# Mutating a minibinder against a RING-type E3 ubiquitin transferase

The target sequence, from a boreoeutherian RING-type E3 ubiquitin transferase: MGFTHWPHVMPMEPGGCIDFQTESSTRHCLVTYRPDKNHSTLRSVLMEMSYKLDDAGEPICSCHSVQTFRGGPTCKLLTKSAIFQNPENDGSILVCTGDEVSNSALLWDAGSGSLLQELQANQPVLDICPFQVNHNSYLATLTEKMVHIHSFTVTCQGCL

The starting 88-residue minibinder: MDPADLRAAFAADGDDGDVAVSILLEAFSEAPEVLERIGENKDRRRPPRRKKKKPVKFVRTSNPDEIVFELDDETAELFRELLRERRR

In silico complex, binder last:
């Protein structure tokens, strides 16, 4: 199920989708919707894609919402969220969202919706990017003047 | 690569430091053509690499699992332009 199916099954919102990130190994995606007249904050919605055959053998693609992650109110910053496999726990998914109220990036366990860690940036977070170097996983956050790079090997403490 | 090795790569003089900055630019970029545009701007105004000038400056932190650095004004403007292009 590639990119071409998502436009047809993704719920439409008046403000539109500003970000679309996929985690293909588990058939999840993270859709971020722009604030609009009905929603004053960014909403990053975790969705799971289902693929099955109907009684006639025709393929049916659908998605349904699993979790919703809200940042603080924003009128100016359309911060990208990130979705990626938990490098320390195979099979689980992490979500990282910006929060303008605390000037931080919030790291969530996608399945439970639990907040695992607040990654303080001291300035509004503009972008969030997971990356790997030589099998080590990192998370970078970008603010106006600063880059913070965090290692994942110390984040499991929040799994209580 | 652990955080100490990554910090050493970003602190390296000359070409190794430029590679580390390029990794960050690529990580935050969604489009290869935008990344090429950033390189063109840097080449237009970029000082000679042999002068060992670092485009970023490490910020002291008490957290050993975190690397923090400050972007110079030119690099910060490049990232802001990237974000404007993606908001369209």
């Amino acid at each position: 199920m590639g990119f071409t199916h998502w436009p047809h099954v993704m719920p439409m919102e008046p403000g539109g989708c500003i970000d679309f990130q996929t985690e293909s190994s588990t058939r999840h995606c993270l859709v971020t919707y722009r604030p609009d007249k009905n929603h004053s904050t960014l909403r990053s919605v975790l969705m799971e894609m289902s693929y099955k055959l109907d009684d006639a053998g025709e393929p049916i693609c659908s998605c349904h919402s699993v979790q919703t992650f809200r940042g603080g109110p924003t009128c100016k910053l359309l911060t990208k969220s990130a979705i990626f496999q938990n490098p320390e726990n195979d099979g689980s998914i992490l979500v990282c969202t910006g929060d303008e109220v605390s000037n931080s990036a919030l790291l969530w366990d996608a399945g439970s919706g639990s907040l695992l860690q607040e990654l303080q940036a001291n300035q509004p977070v503009l972008d969030i990017c997971p990356f790997q170097v030589n099998h080590n996983s990192y998370l970078a956050t970008l603010t106006e003047k600063m880059v913070h790079i965090h290692s994942f090997t110390v984040t499991c403490q929040g799994c209580l | 690569m652990d955080p100490a090795d990554l910090r050493a790569a970003f602190a390296a003089d000359g070409d190794d430091g430029d590679v580390a900055v390029s990794i960050l630019l690529e990580a935050f970029s969604e489009a290869p053509e935008v990344l090429e545009r950033i390189g063109e701007n840097k080449d237009r105004r970029r000082p000679p690499r042999r002068k060992k000038k670092k485009p970023v400056k490490f910020v002291r932190t008490s957290n050993p699992d975190e690397i923090v650095f400050e972007l110079d004004d030119e690099t910060a403007e490049l990232f802001r332009e990237l974000l404007r292009e993606r908001r369209r």

The site centers on an exposed strand edge, target Lys145 to Ser151, which pairs with binder residues 65 to 71 through backbone hydrogen bonds. Binder helices cover neighboring target Tyr138, Leu142, Val147 and Ile149, while salt bridges reach target Lys80, Asp127 and Lys145.

All structures and binding outcomes here are computed, not measured. Each variant is made from the incumbent, the best design so far. Residues belong to the binder unless marked as the target's.

## Variant 1

Q: Is predicted binding lower or higher after Phe79 to Met?

A: Higher, so this becomes the incumbent. Both side chains rest against target Leu142 from helix 4. Phe28 gains contact with target Ile128, and Ile67 with target Ile149, although other contacts lapse. Flexible methionine may let its neighbors settle better.

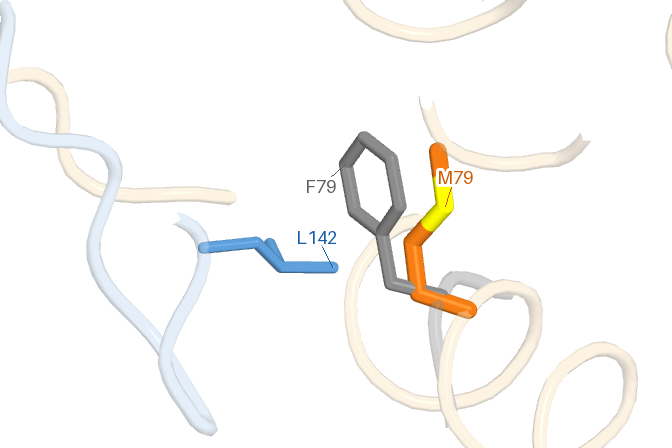
Phe79 to Met beside target Leu142, with the old side chain gray, the new orange and the target blue. In every panel, a dashed line is a polar contact in that particular model; the text follows the consensus of the predictions, so the two can differ.

## Variant 2

Q: What is the expected outcome of Val59 to Ala with Arg86 to Phe?

A: Binding is likely much impaired, and the incumbent stays. Loop residue Val59 originally touches target Met146, and Arg86 in helix 4 forms a salt bridge with target Asp127. Phenylalanine cannot replace that charge, but the variant has no reliable placement, leaving the cause uncertain.

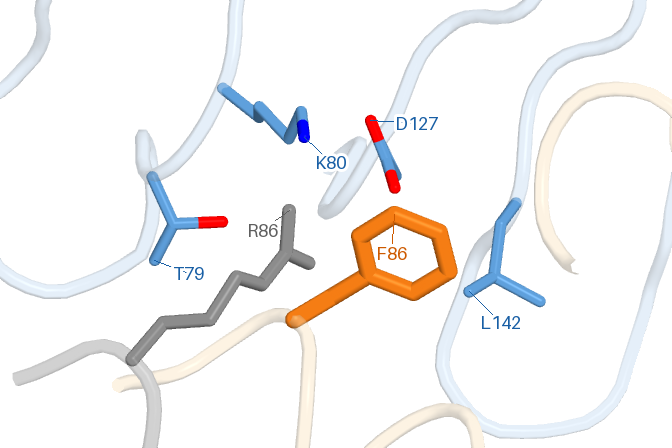
Arg86 to Phe, overlaid on the earlier pose, near target Lys80, Asp127 and Leu142.

## Variant 3

Q: Do Leu6 to Ile and Glu70 to Asp leave the target bound more firmly?

A: No, far less firmly by prediction, so both are dropped. In the incumbent, Leu6 in helix 1 meets target Val133, Tyr138 and Ile149, and Glu70 in strand 2 meets target Met146. Altered branching or shorter reach could spoil these fits, but the modelled complex is too uncertain to tell.

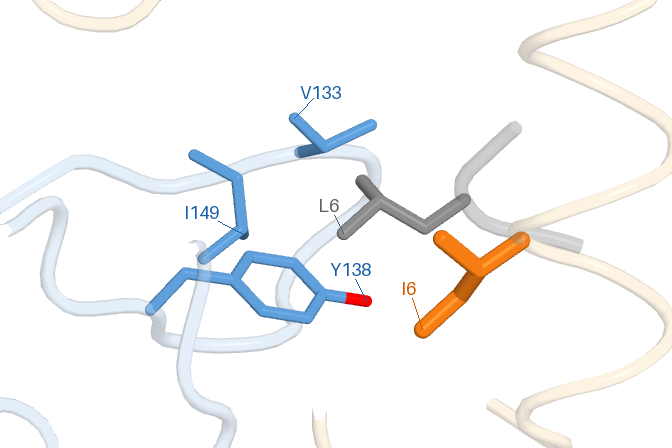
Leu6 to Ile among target Val133, Tyr138 and Ile149.

## Variant 4

Q: Does predicted binding fall or rise with Leu6 to Arg?

A: It falls, and leucine stays. Arginine keeps no lasting hold on target Val133, Tyr138 or Ile149. This largely nonpolar patch probably suits leucine's shape better than a long, charged chain.

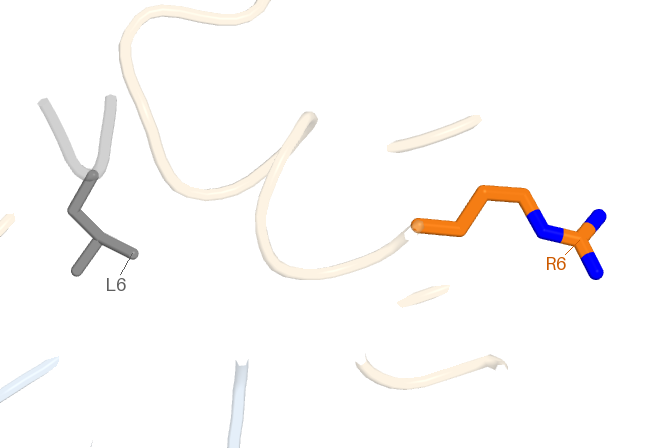
Leu6 to Arg, with the old binder overlaid on the new pose.

## Variant 5

Q: How should Pro3 to Met with Arg87 to Lys compare with the incumbent?

A: Predicted binding improves, and both carry forward. Where proline has no steady partner, Met3 reaches from helix 1 to target Tyr138 and Ser151. Position 87 in helix 4 only grazes the target either way. The added packing is a plausible cause, though neither mutation is tested alone.

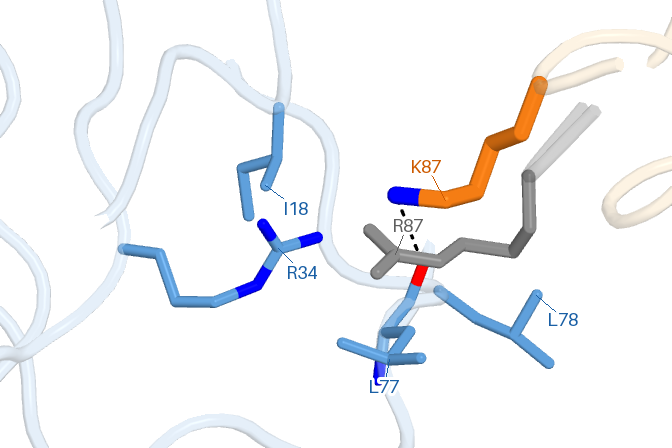
Arg87 to Lys near target Ile18, Leu77 and Leu78.

## Variant 6

Q: Is the target held more firmly after Met3 to Ala?

A: No, less firmly in the model, so methionine stays. Alanine loses the contacts with target Tyr138 and Ser151, suggesting that this position needs a longer side chain.

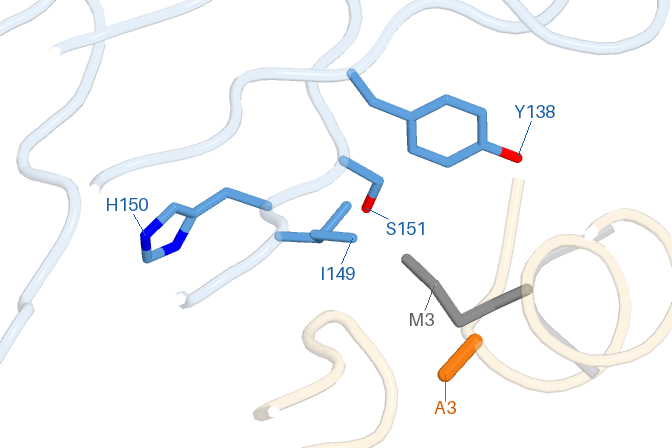
Met3 to Ala near target Tyr138 and Ser151.

## Variant 7

Q: Is computed binding lower or higher after Phe28 to Trp, Asp65 to Ala and Arg86 to Met?

A: Much lower, and none is kept. Phe28 in helix 2 contacts target Asp127, Cys129, Ala140, Thr141, Leu142 and Val147; tryptophan, perhaps too bulky, retains only target Cys129. Met86 forfeits the salt bridge to target Asp127. Loop residue Ala65 gains a backbone hydrogen bond with target Ser151, evidently too little to compensate.

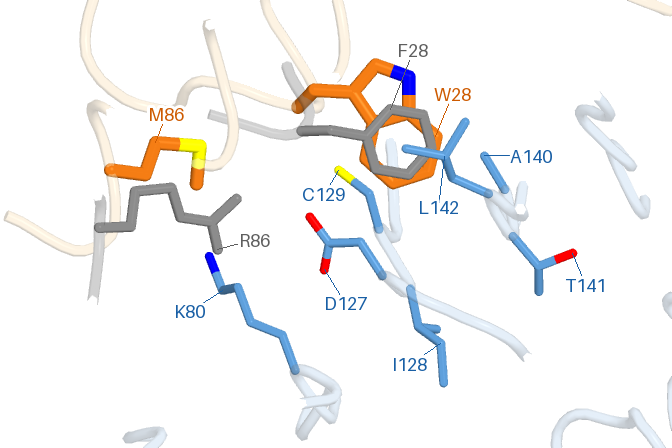
Phe28 to Trp and Arg86 to Met near target Lys80, Asp127 and Cys129.

## Variant 8

Q: What outcome is expected from Glu66 to His with Met79 to Arg?

A: Binding is likely impaired, so the incumbent stands. In strand 2, His66 turns a glancing contact with target His148 into a hydrogen bond. Arg79 keeps target Leu142 and adds a salt bridge to target Asp127. However, the binder shifts, parting Met1 from target Val133 and Phe28 from target Thr141, which may outweigh the gains.

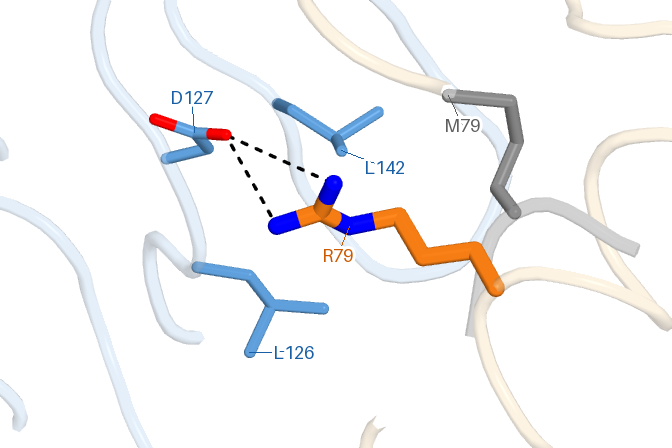
Met79 to Arg near target Leu126, Asp127 and Leu142.

## Variant 9

Q: Would Glu36 to Asp with Arg86 to Leu tighten the hold?

A: No, the predicted hold loosens, and both are discarded. Position 36 in helix 3 has no steady target partner either way. Leu86 only brushes target Lys80 and cannot pair with target Asp127, making the lost arginine the likelier cause.

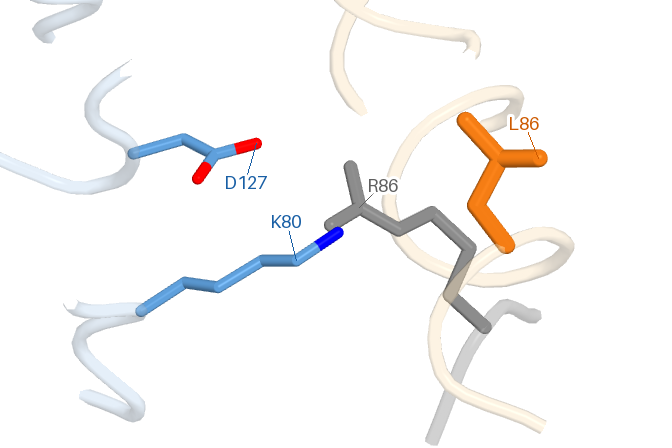
Arg86 to Leu near target Lys80 and Asp127.

## Variant 10

Q: Do Asp65 to Glu and Ile67 to Leu lower or raise predicted binding?

A: They lower it and are dropped. Glu65 hydrogen-bonds to target Ser151, which aspartate only skims, and position 67 keeps its backbone bond to target Ile149. These contacts do not explain the decline.

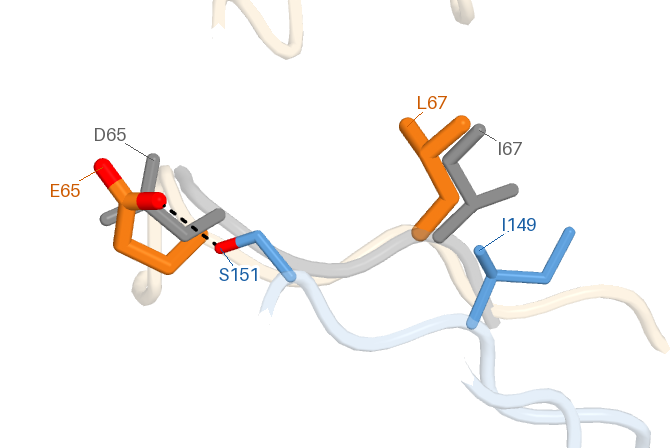
Asp65 to Glu and Ile67 to Leu beside target Ile149 and Ser151.

## Variant 11

Q: How is Phe10 to Trp expected to fare?

A: Predicted binding is comparable, and the incumbent stays. Phe10 in helix 1 lies against target Ile149, which the larger ring merely grazes. Gains and losses elsewhere may cancel.

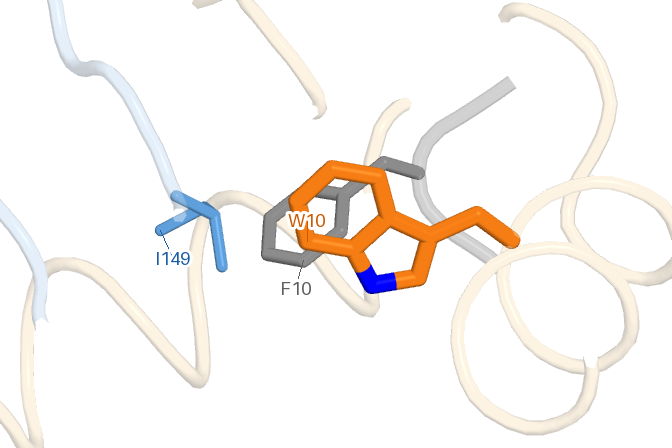
Phe10 to Trp near target Ile149, with the old binder overlaid on the new pose.

## Variant 12

Q: Do Glu66 to Val, Phe69 to Leu and Ala76 to Val leave the target bound more firmly?

A: Yes, by prediction, and all three enter the incumbent. Val66, a good strand former, nestles against target His148 and His150, which glutamate only skims. In helix 4, Val76 trades alanine's faint touch on target Glu144 for packing against target Lys145. Leu69 keeps its backbone bond but loses the ring's contacts with target Val147 and Ile149. No single mutation can be credited.

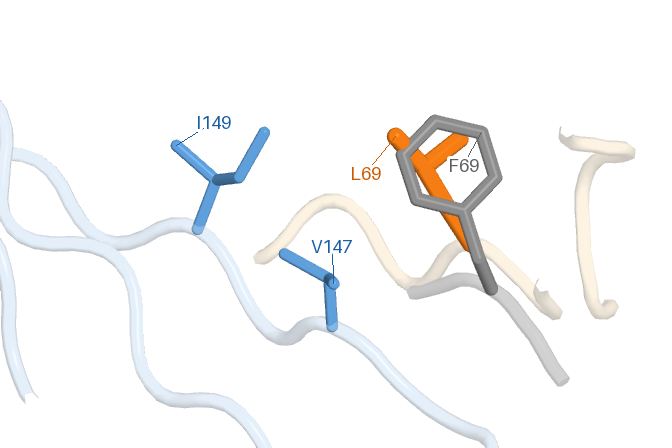
Phe69 to Leu beside target Val147 and Ile149.

## Variant 13

Q: Is modelled binding lower or higher after Glu30 to Lys and Leu69 to Ala?

A: Much lower, so neither is kept. Reversing the charge of loop residue 30 removes its salt bridge with target Lys80 and may repel that lysine. Ala69 retains the backbone bond to target Val147 but could leave a cavity.

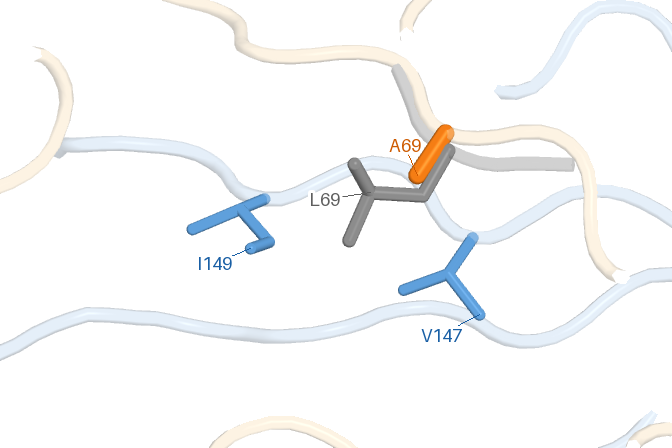
Leu69 to Ala beside target Val147 and Ile149.

## Variant 14

Q: What is the expected effect of Leu24 to Ala with Lys87 to Leu?

A: Binding is likely much impaired, and the incumbent remains. Leu24 in helix 2 covers target Phe131 and Val147, whereas alanine scarcely reaches the latter. Leu87 meets target Lys80 but lacks the amine that hydrogen-bonds to the backbone of target Leu78. Both losses may matter.

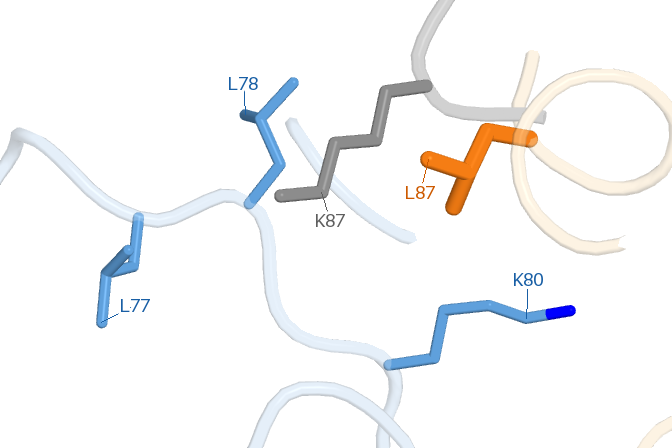
Lys87 to Leu near target Leu77, Leu78 and Lys80.

## Variant 15

Q: Does Met3 to Ile with Leu24 to Ala give a firmer hold?

A: No, the predicted hold is weaker, and both are dropped. Ile3 keeps methionine's partners and adds target Ile149 and His150, but Ala24 loses target Phe131 and Val147. A second setback involving Ala24 suggests that leucine's bulk matters in this pose.

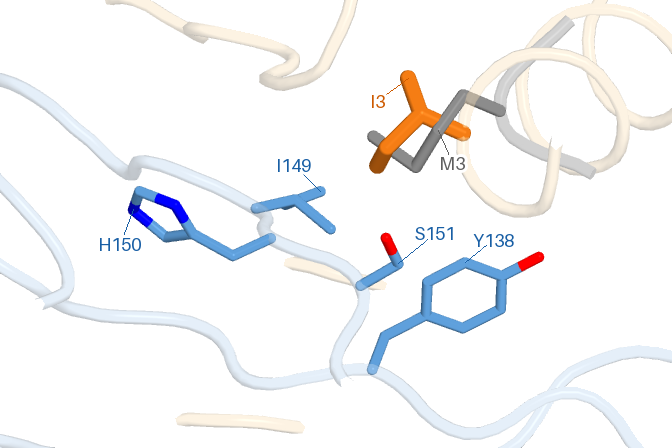
Met3 to Ile near target Tyr138, Ile149, His150 and Ser151.

## Variant 16

Q: Does computed binding fall or rise after Val66 to Asn and Arg80 to Val?

A: It falls, leaving the incumbent in place. Asn66 gives up the packing against target His148 and His150, while Val80 in helix 4 loses a salt bridge with target Glu144. Either could be responsible.

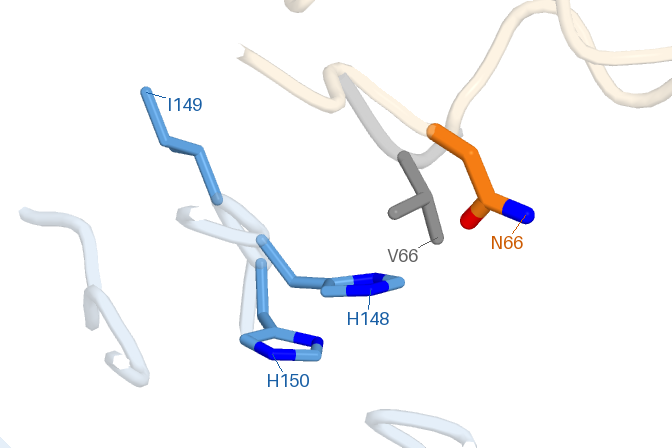
Val66 to Asn near target His148 and His150.

## Variant 17

Q: How should Asp65 to Asn with Leu83 to Phe compare with the incumbent?

A: Predicted binding improves, and both carry forward. Asn65 replaces a faint contact with backbone and side-chain hydrogen bonds to target Ser151. In helix 4, Leu83 rests only on target Asp127, while the broader Phe83 also covers target Ile128, Cys129, Ala140 and Leu142. The binder shifts and Leu24 loses its packing, so the gain may reflect the whole rearrangement.

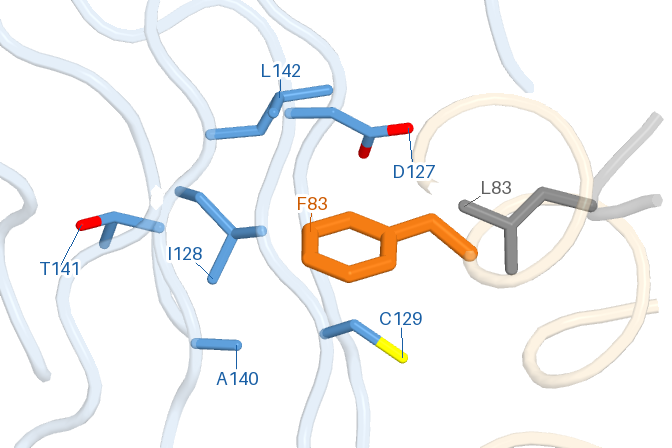
Leu83 to Phe near target Asp127, Cys129 and Leu142, with the old binder overlaid on the new pose.

## Variant 18

Q: Is the target bound more firmly after Ile23 to Phe, Glu30 to Asp and Arg86 to Lys?

A: No, less firmly in the model, and none is kept. Phe23 gives a previously idle helix 2 position contacts with target Phe131, Ala140, Val147 and Ile149. Position 30 is now disengaged either way. Lys86 retains target Cys129 but loses arginine's contact with target Phe131 and its hydrogen bond to the backbone of target Pro130, suggesting that charge alone is insufficient.

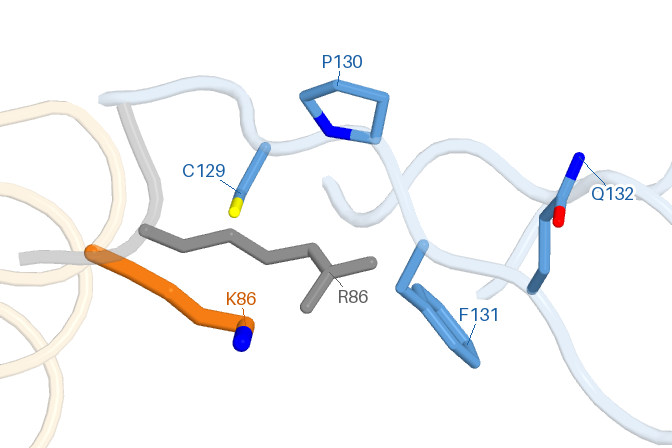
Arg86 to Lys near target Cys129, Pro130 and Phe131.

## What the target wants

Variant 17 is the overall best, with far better predicted binding than the start. It combines Met3, Asn65, Val66, Leu69, Val76, Met79, Phe83 and Lys87 in a confidently modelled interface.

Its sequence: MDMADLRAAFAADGDDGDVAVSILLEAFSEAPEVLERIGENKDRRRPPRRKKKKPVKFVRTSNPNVIVLELDDETVELMRELFRERKR

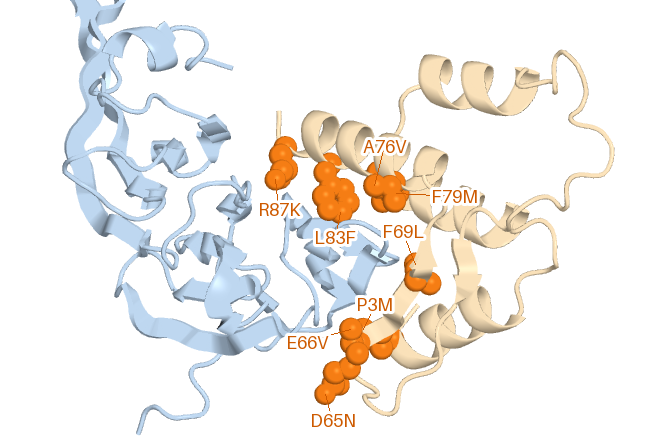
The final complex, with the target pale blue, the binder pale orange and mutated side chains as orange spheres.

The predictions favor a binder strand paired with target Lys145 to Ser151, with compact Val66 against the target histidines and polar Asn65 at its end. Around target Tyr138, they favor a long nonpolar side chain at position 3 and leucine at 6.

Near target Cys129 and Ala140, they favor phenylalanines at 28 and 83, with methionine rather than phenylalanine at 79. Arg86 and Lys87 donate hydrogen bonds to the target backbone, and Lys87 now pairs with target Asp127.

The predictions most directly disfavor alanine at 3 and arginine at 6. Replacing Arg86, enlarging Phe28, shrinking Leu24 or reversing the charge at 30 also accompanies losses, though always alongside other mutations. Extra contacts are no guarantee of better predicted binding, especially when existing ones are lost.